The binder covers a surface made mostly of loops on its target, a bacterial BPSL0067 family protein. One part of this surface sets acidic side chains around a leucine, and another presents a tyrosine and a glycine-rich loop flanked by arginines.

Target sequence: MPGPYVISDLSLLTTLPGKDAVVPASDQGYGVQCVGLVKYYSSCGATAVWKEGDLVGESPGLARGTAIATFDDTGKYRSAASGNHACFFISFMPSNTGITVLEQHVWPDPNKIQTRNIIYRGGRGDPSNDANAYSVIL

The starting design is a helical minibinder of 81 residues: QELSEEEKQVLRKARRKLGNFGDVEGVKKLIESSLSEKVAEYMINYLTGPMKNAAKNFSEEDKEEIKAAIKELLEYIEKLK

A model of the two together, with the target as the first chain:
């Protein structure tokens, strides 16, 4: 079934931070990647089949645990490209200044699962750091 | 309402051009060349929602620049109707 994809158990949003990053079977030989988290804990498939859905910032009712990503100008997720990132949506930040996500493979501790607040930057800077650049994975 | 892949691509490009601090003319050309009311409508939504939320995080100078760009683009889009 195509997306949206949701984390397999909502309690994971609160129990996974601090745990070791995961590597799904399909990623053996590549090691830890940001996409590995959403592939391991949801039914989303290979990044080559992902489609860009609605912008997260335009989706005020977005369900907790929804898998989200940045996509390039062609609407593709390209694993080797800079600025790409995939994670689970947790919530909007206070005063809707950005989003809180569950992620892995992010400095300073790329081998851990963590939460991060990502503010809206309006298309400025690296897309992975701009909440406006995130869309639902379909 | 679903956007075509071409319409989505226009919107992605427009959002990036707007992030370059008032490439307003570039955004106008993209909207006009698309010949799509859906693109225009989505740009209105982006300018009045997500972009205003982003402005909350900007310096006061950048807020003034983006407010001017938003106003100009909204007026332009209104003329296309």
């Amino acid at each position: 079934m195509p997306g949206p994809y949701v984390i397999s158990d909502l309690s994971l949003l609160t129990t996974l931070p601090g745990k070791d990053a995961v590597v799904p079977a399909s990623d053996q030989g590549y090691g830890v990647q940001c996409v590995g988290l959403v592939k391991y804990y949801s039914s989303c498939g290979a990044t080559a089949v992902w489609k860009e859905g609605d912008l997260v910032g335009e989706s005020p009712g977005l369900a907790r645990g929804t898998a989200i990503a940045t996509f390039d100008d062609t609407g593709k997720y390209r694993s080797a490209a800079s600025g790409n990132h995939a994670c689970f949506f947790i919530s909007f930040m206070p005063s809707n200044t950005g989003i809180t996500v569950l992620e892995q493979h992010v400095w300073p501790d790329p081998n851990k699962i963590q939460t991060r607040n990502i503010i809206y930057r309006g298309g400025r800077g690296d897309p992975s750091n701009d909440a406006n650049a995130y869309s639902v994975i379909l | 309402q679903e956007l075509s892949e071409e319409e989505k691509q226009v919107l992605r490009k427009a959002r990036r051009k707007l992030g370059n601090f008032g490439d307003v003319e570039g955004v106008k050309k993209l909207i006009e060349s698309s010949l799509s009311e859906k693109v225009a409508e989505y740009m209105i939504n982006y300018l009045t929602g997500p972009m205003k939320n982003a402005a909350k995080n900007f310096s006061e100078e950048d807020k003034e620049e983006i407010k001017a760009a938003i106003k100009e683009l909204l007026e332009y889009i209104e003329k296309l109707k």

All structures here are computed, and every verdict on binding is a prediction drawn from a modelled interface, with nothing measured.

At the start, R12, R15 and R16 on the binder's first helix meet target E52, L55 and D73. The binder's third helix runs past target E58, T97 and Y120, while binder F21, F58 and D62 gather around target R124. Each variant carries substitutions in the binder and is compared with the parent sequence, meaning the best design so far.

G26S changes a glycine in the second helix that has no lasting contact with the target. The binder with G26S is predicted to outbind the parent sequence, so the substitution is carried forward. Serine makes no lasting contact either. Glycine tends to destabilize helices, so the benefit may come from a steadier fold.

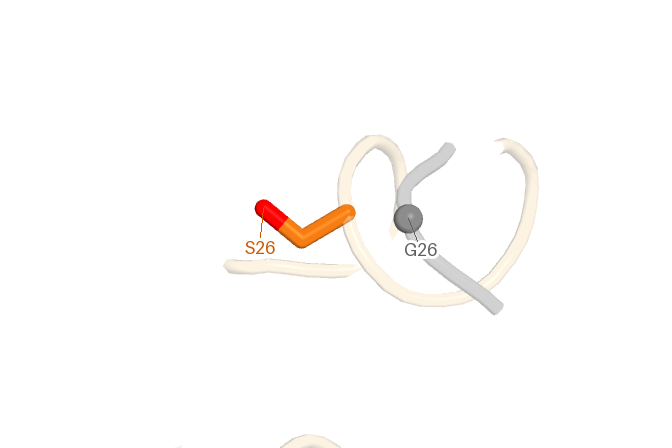
G26S is shown with the old residue in gray and the new in orange, with no target residue (blue in these close-ups) near enough to draw. Dashes in these pictures mark polar contacts in a single prediction; some don't hold up in repeat predictions, and the text doesn't count them.

G19P replaces a first-helix glycine that grazes target G122, G123 and R124. Swap in proline and the predicted binding ends up far weaker, with no reliable placement on the target. Proline adds bulk and lacks the amide hydrogen a helix uses, so it may crowd the target loop or distort the binder's backbone.

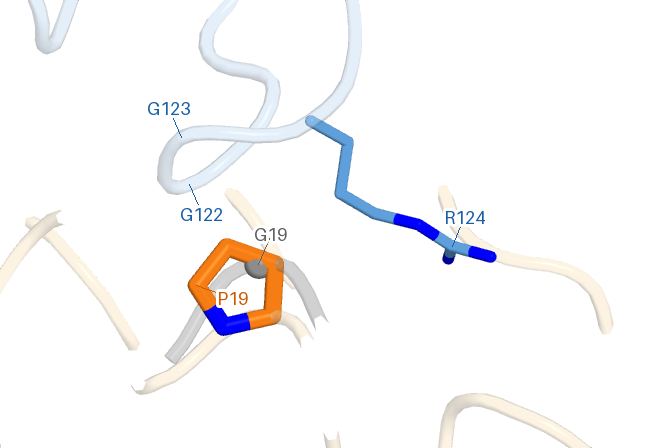
G19P is shown beside target G122, G123 and R124.

Y46F removes the hydroxyl from a third-helix tyrosine that rests against target L55. Predicted affinity after Y46F stands far below that of the parent sequence. No convincing bound arrangement emerges. The hydroxyl seems to matter, but the contact with leucine does not explain why.

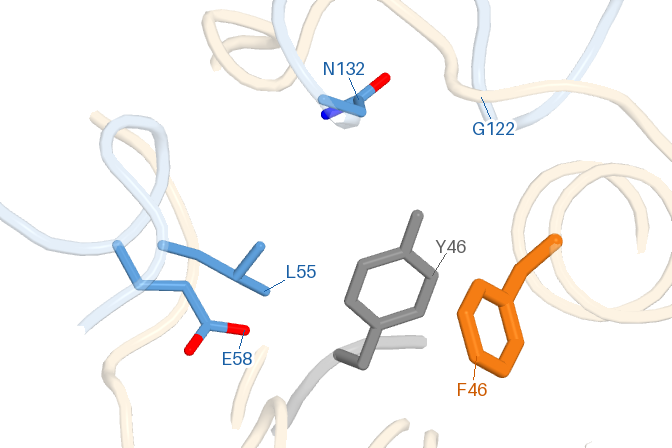
Y46F is overlaid on the parent's pose, with target L55, E58, G122 and N132.

N53L and D62E come together, changing a third-helix asparagine that lies against target Y120 and a fourth-helix aspartate that forms a salt bridge with target R124. The computed result is a large regression from the parent sequence. Both contacts survive, and binder K13 gains one with target D73. The contacts therefore do not account for the loss, and this variant alone cannot assign it to either substitution.

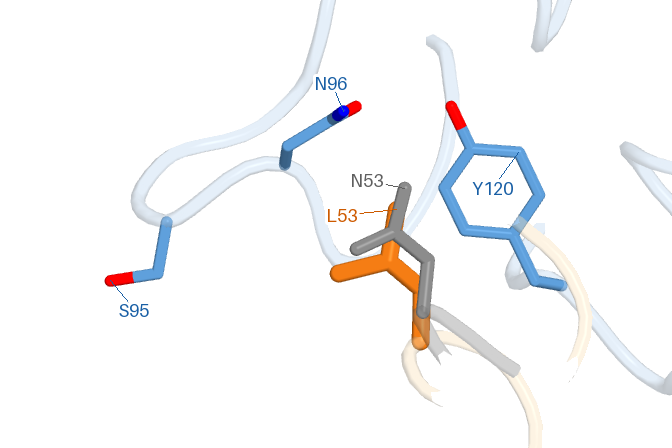
N53L is shown with target S95, N96 and Y120.

F58M alters a binder loop residue whose ring lies against target R121 and R124. The binder with F58M roughly matches the parent sequence in predicted binding, and the substitution is not kept. Methionine only brushes the arginines, and binder R12 loses its hydrogen bond to the backbone of target D73. A long, flexible, nonpolar side chain may be a passable stand-in for the ring.

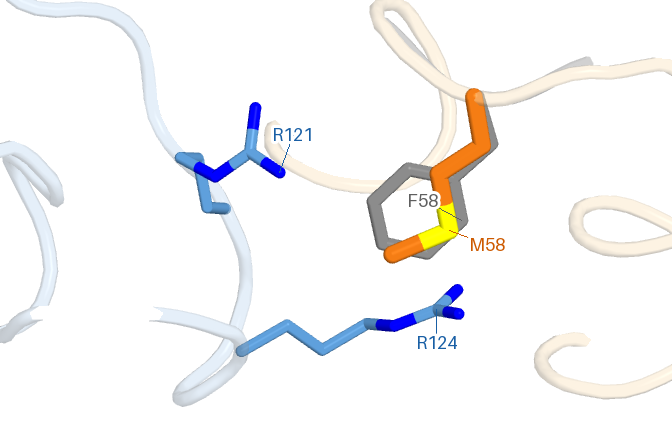
F58M is shown with target R121 and R124.

D62E, now alone, lengthens the acid paired with target R124. With this swap the design ends up a stronger predicted binder, and D62E joins the parent sequence. The salt bridge persists, while binder Y46 loses contact with target L55. Glutamate's extra methylene may let the charges meet more comfortably. This result also points to N53L, alone or through the combination, as the source of the earlier pair's loss.

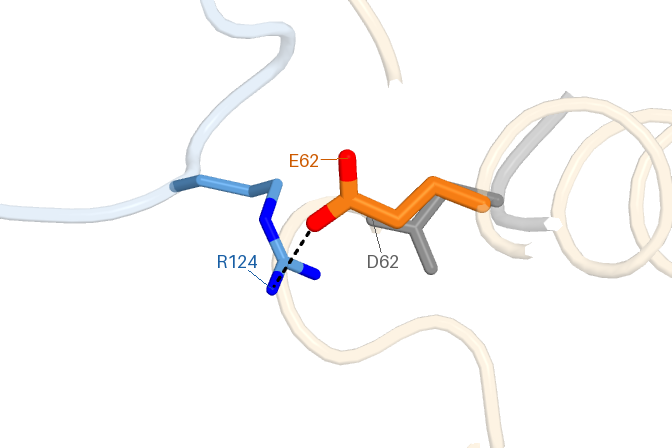
D62E is shown with target R124.

S4T adds a methyl group in a loop near the binder's N terminus, where serine has no stable target contact. Computed affinity stands about level with that of the parent sequence, which stays unchanged. Threonine also stays off the target. Elsewhere, binder Y46 and K56 pick up contacts with target L55 and T97, respectively, without evident benefit.

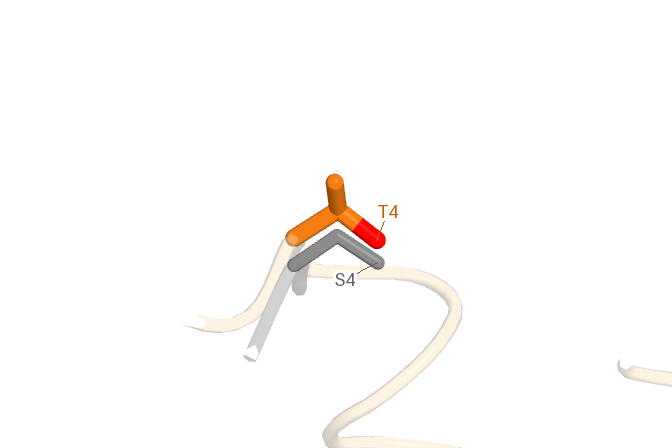
S4T is shown with no target residue close enough to draw.

L18M changes a first-helix leucine that just reaches target G122. The prediction is essentially no change from the parent sequence, and leucine stays. Methionine touches the same glycine just as lightly. Binder R16 trades its salt bridge with target D73 for a hydrogen bond to the backbone of target G125 and contact with P127, changes that may offset each other.

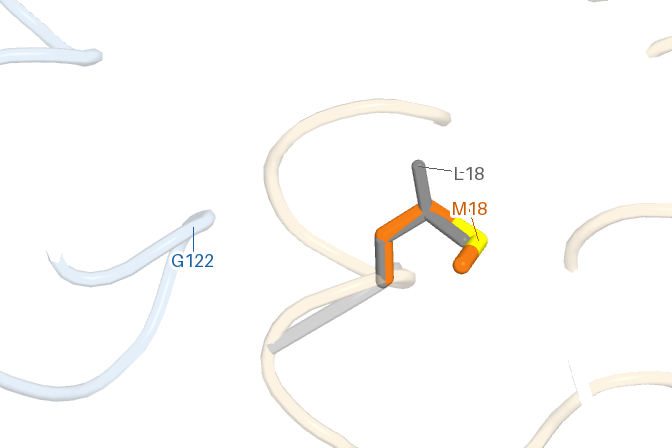
L18M is shown beside target G122.

R15K exchanges one positive side chain for another where the first helix leans on target L55. The binder with R15K is predicted to underperform the parent sequence by a wide margin. Lysine forms a salt bridge with target E58, but binder N53 leaves target Y120, and binder G19 loses a backbone hydrogen bond that the parent makes with target G122. The new charge pair may draw the binder away from a better overall fit.

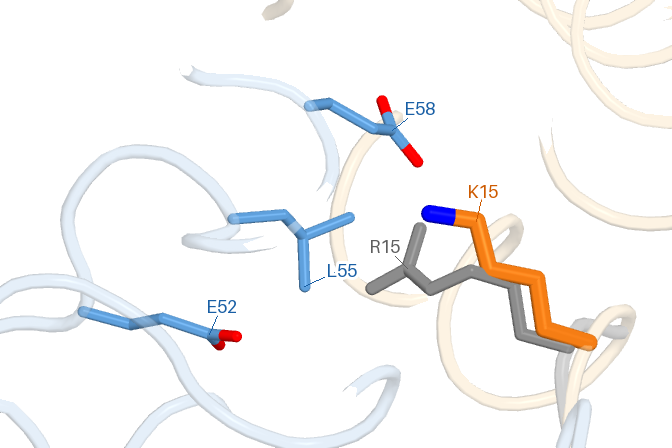
R15K is shown with target E52, L55 and E58.

F58L puts a branched aliphatic side chain in place of the ring against target R121 and R124. Swap in leucine and the binder ends up far weaker in the prediction. Leucine only skims R124. Binder A54 and K56 gain contacts with target R121 and T97, but binder R12 and G19 lose their hydrogen bonds to the backbone of target D73 and G122. Since methionine is tolerated, reach and shape probably matter here as well as hydrophobicity.

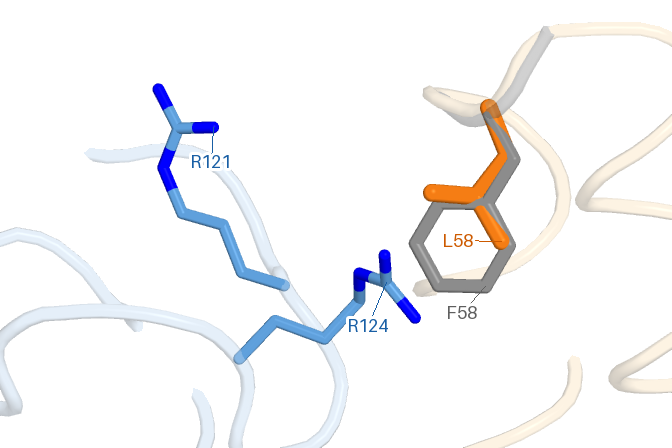
F58L is shown with target R121 and R124.

R15Q and F58T together change the arginine on target L55 and the phenylalanine on target R121 and R124. Expected affinity stands far below that of the parent sequence, and the complex cannot be modelled with confidence. Both side chains become shorter and may give up packing, though their effects cannot be separated.

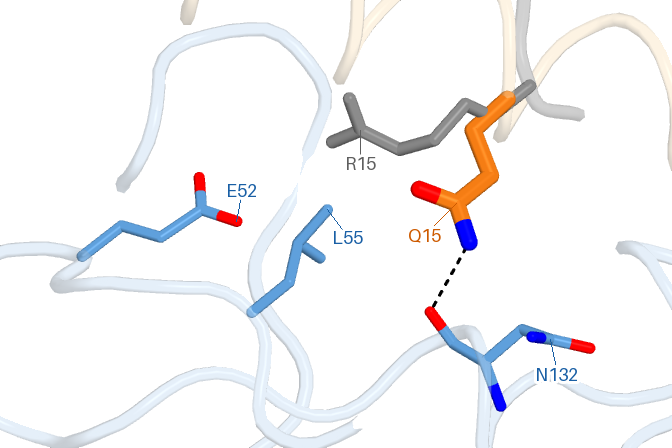
R15Q is shown with target E52, L55 and N132.

G19E adds an acidic side chain to the glycine whose backbone now hydrogen-bonds with target R124 and with the backbone of target G122. The modelled outcome is a steep regression from the parent sequence, with no dependable binding position. Glutamate and proline differ greatly yet fare alike, which suggests that this close approach to the target loop leaves little room for a side chain.

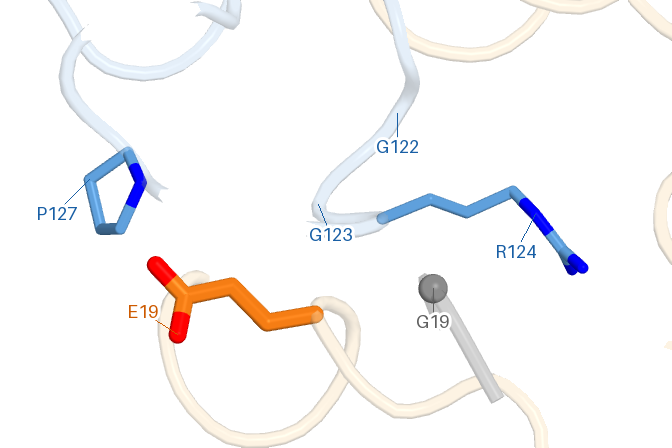
G19E is shown with target G122, G123, R124 and P127.

F58K substitutes lysine for the ring that meets target R121 and R124. The binder with F58K is predicted to fall far short of the parent sequence, and its placement is uncertain. Lysine is long and flexible like methionine, but its positive charge is probably unwelcome beside the arginines.

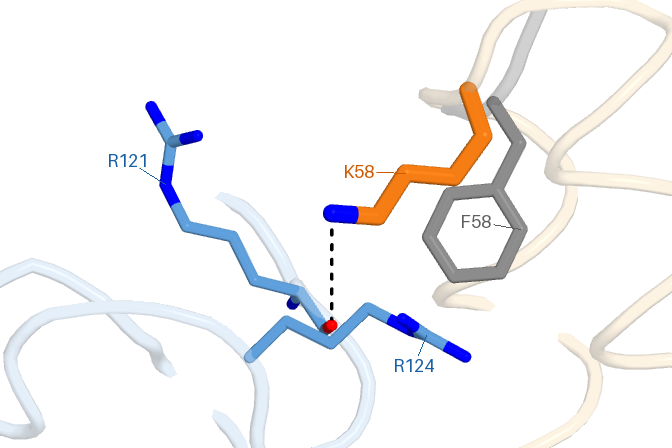
F58K is shown with target R121 and R124.

E62Y places an aromatic side chain where glutamate pairs with target R124. With tyrosine swapped in, computed binding ends up much weaker, and no trustworthy complex results. Aspartate and glutamate both support the salt bridge, so losing the negative charge is a likely cause, perhaps compounded by the added bulk.

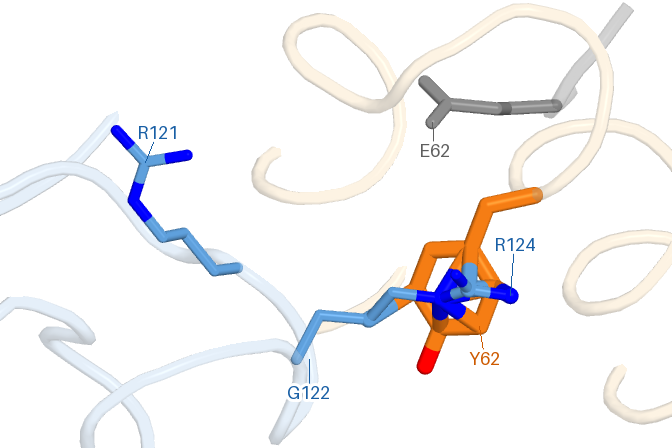
E62Y is shown with target R121, G122 and R124.

R12M and N53G alter the first and third helices together. Binder R12 forms a salt bridge with target E52, hydrogen-bonds to the backbone of D73 and lies against both residues and G75, while binder N53 rests on target Y120. Predicted affinity stands far below that of the parent sequence, with no clear docking arrangement. Methionine cannot reproduce arginine's polar contacts, and glycine offers no side chain to the tyrosine, so either or both could be responsible.

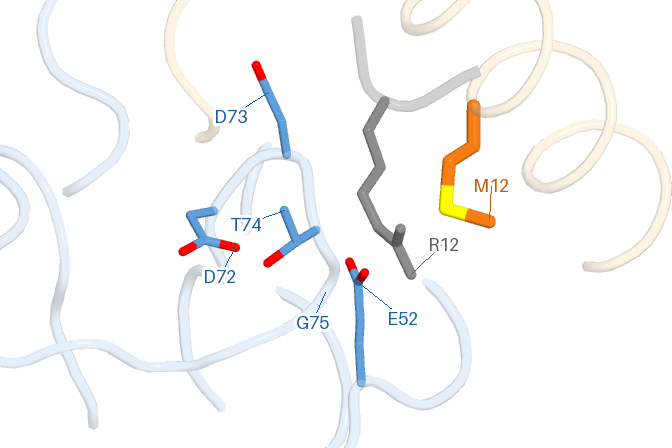
R12M is overlaid on the parent's pose, with target E52, D72, D73, T74 and G75.

K52Q and E78K change residues in the third and fourth helices, neither in sustained contact with the target. The prediction is an improvement on the parent sequence, and both are carried forward. The new residues also stay clear of the target, although binder K56 gains contact with target T97. Redistributed surface charge may help indirectly, but neither substitution can be credited alone.

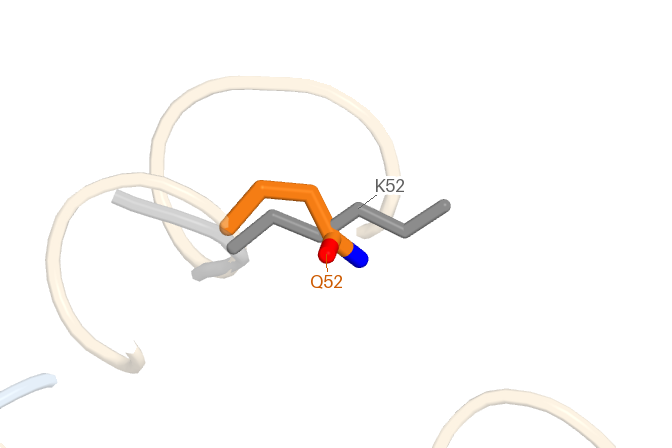
K52Q is shown with no target residue near enough to draw.

N57I replaces a third-helix asparagine that hydrogen-bonds to the backbone of target T97 and Y120 and sits against I119. The binder with N57I is expected to underperform the parent sequence severely, and it finds no well-defined position on the target. Isoleucine's side chain cannot form hydrogen bonds, so the substitution probably removes an anchor.

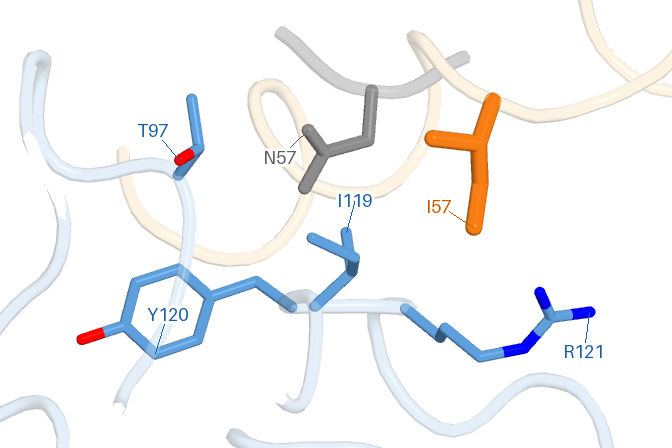
N57I is shown with target T97, I119, Y120 and R121.

K13H changes a first-helix lysine that lies against target D73. Swap in histidine and predicted binding ends up far weaker, even though the contact remains. Histidine is shorter and mostly uncharged at neutral pH, so it may complement the aspartate less well, but the contacts alone do not explain so large a loss.

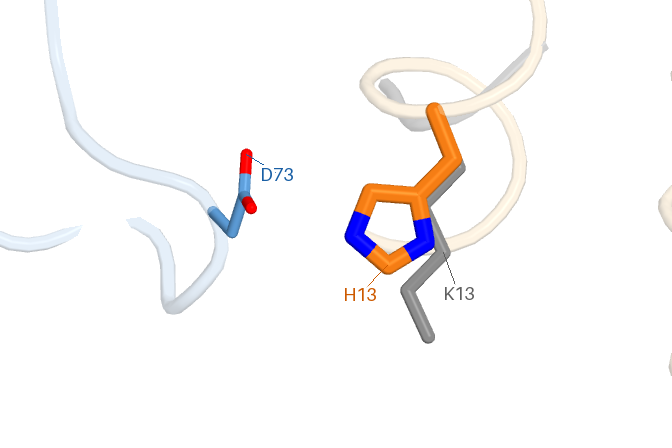
K13H is shown with target D73.

The best design carries G26S, K52Q, D62E and E78K. It is predicted to bind far better than the starting design, and its interface is modelled with confidence.

Final sequence: QELSEEEKQVLRKARRKLGNFGDVESVKKLIESSLSEKVAEYMINYLTGPMQNAAKNFSEEEKEEIKAAIKELLEYIKKLK

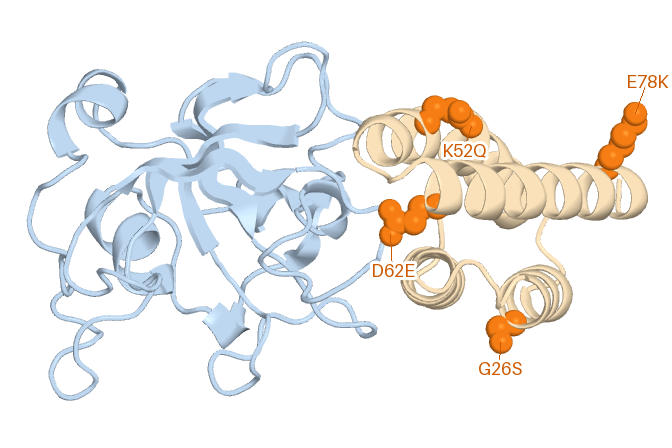
The whole final complex is shown with the target in pale blue, the binder in pale orange and the side chains that differ from the start as orange spheres.

Against this target, the predictions favor long, positive side chains on the binder's first helix: R12, K13 and R16 facing target E52 and D73, and arginine rather than lysine at position 15 against target L55. They favor glycine at binder position 19, where the backbone bonds to target G122 and R124. On the third helix, they favor asparagine at 57 for hydrogen bonds to the target backbone, probably asparagine at 53 against target Y120, and tyrosine at 46, although its role is unexplained.

The target's arginines are best served by phenylalanine at binder position 58, with methionine tolerated, and by an acid at 62, with glutamate preferred to aspartate. The predictions argue against added bulk at 19, leucine or a positive charge at 58, a nonpolar side chain at 57 and loss of the acid at 62. They favor preserving this core, where even conservative substitutions can be costly, and seeking gains in the reach of the salt bridge and at positions away from the interface.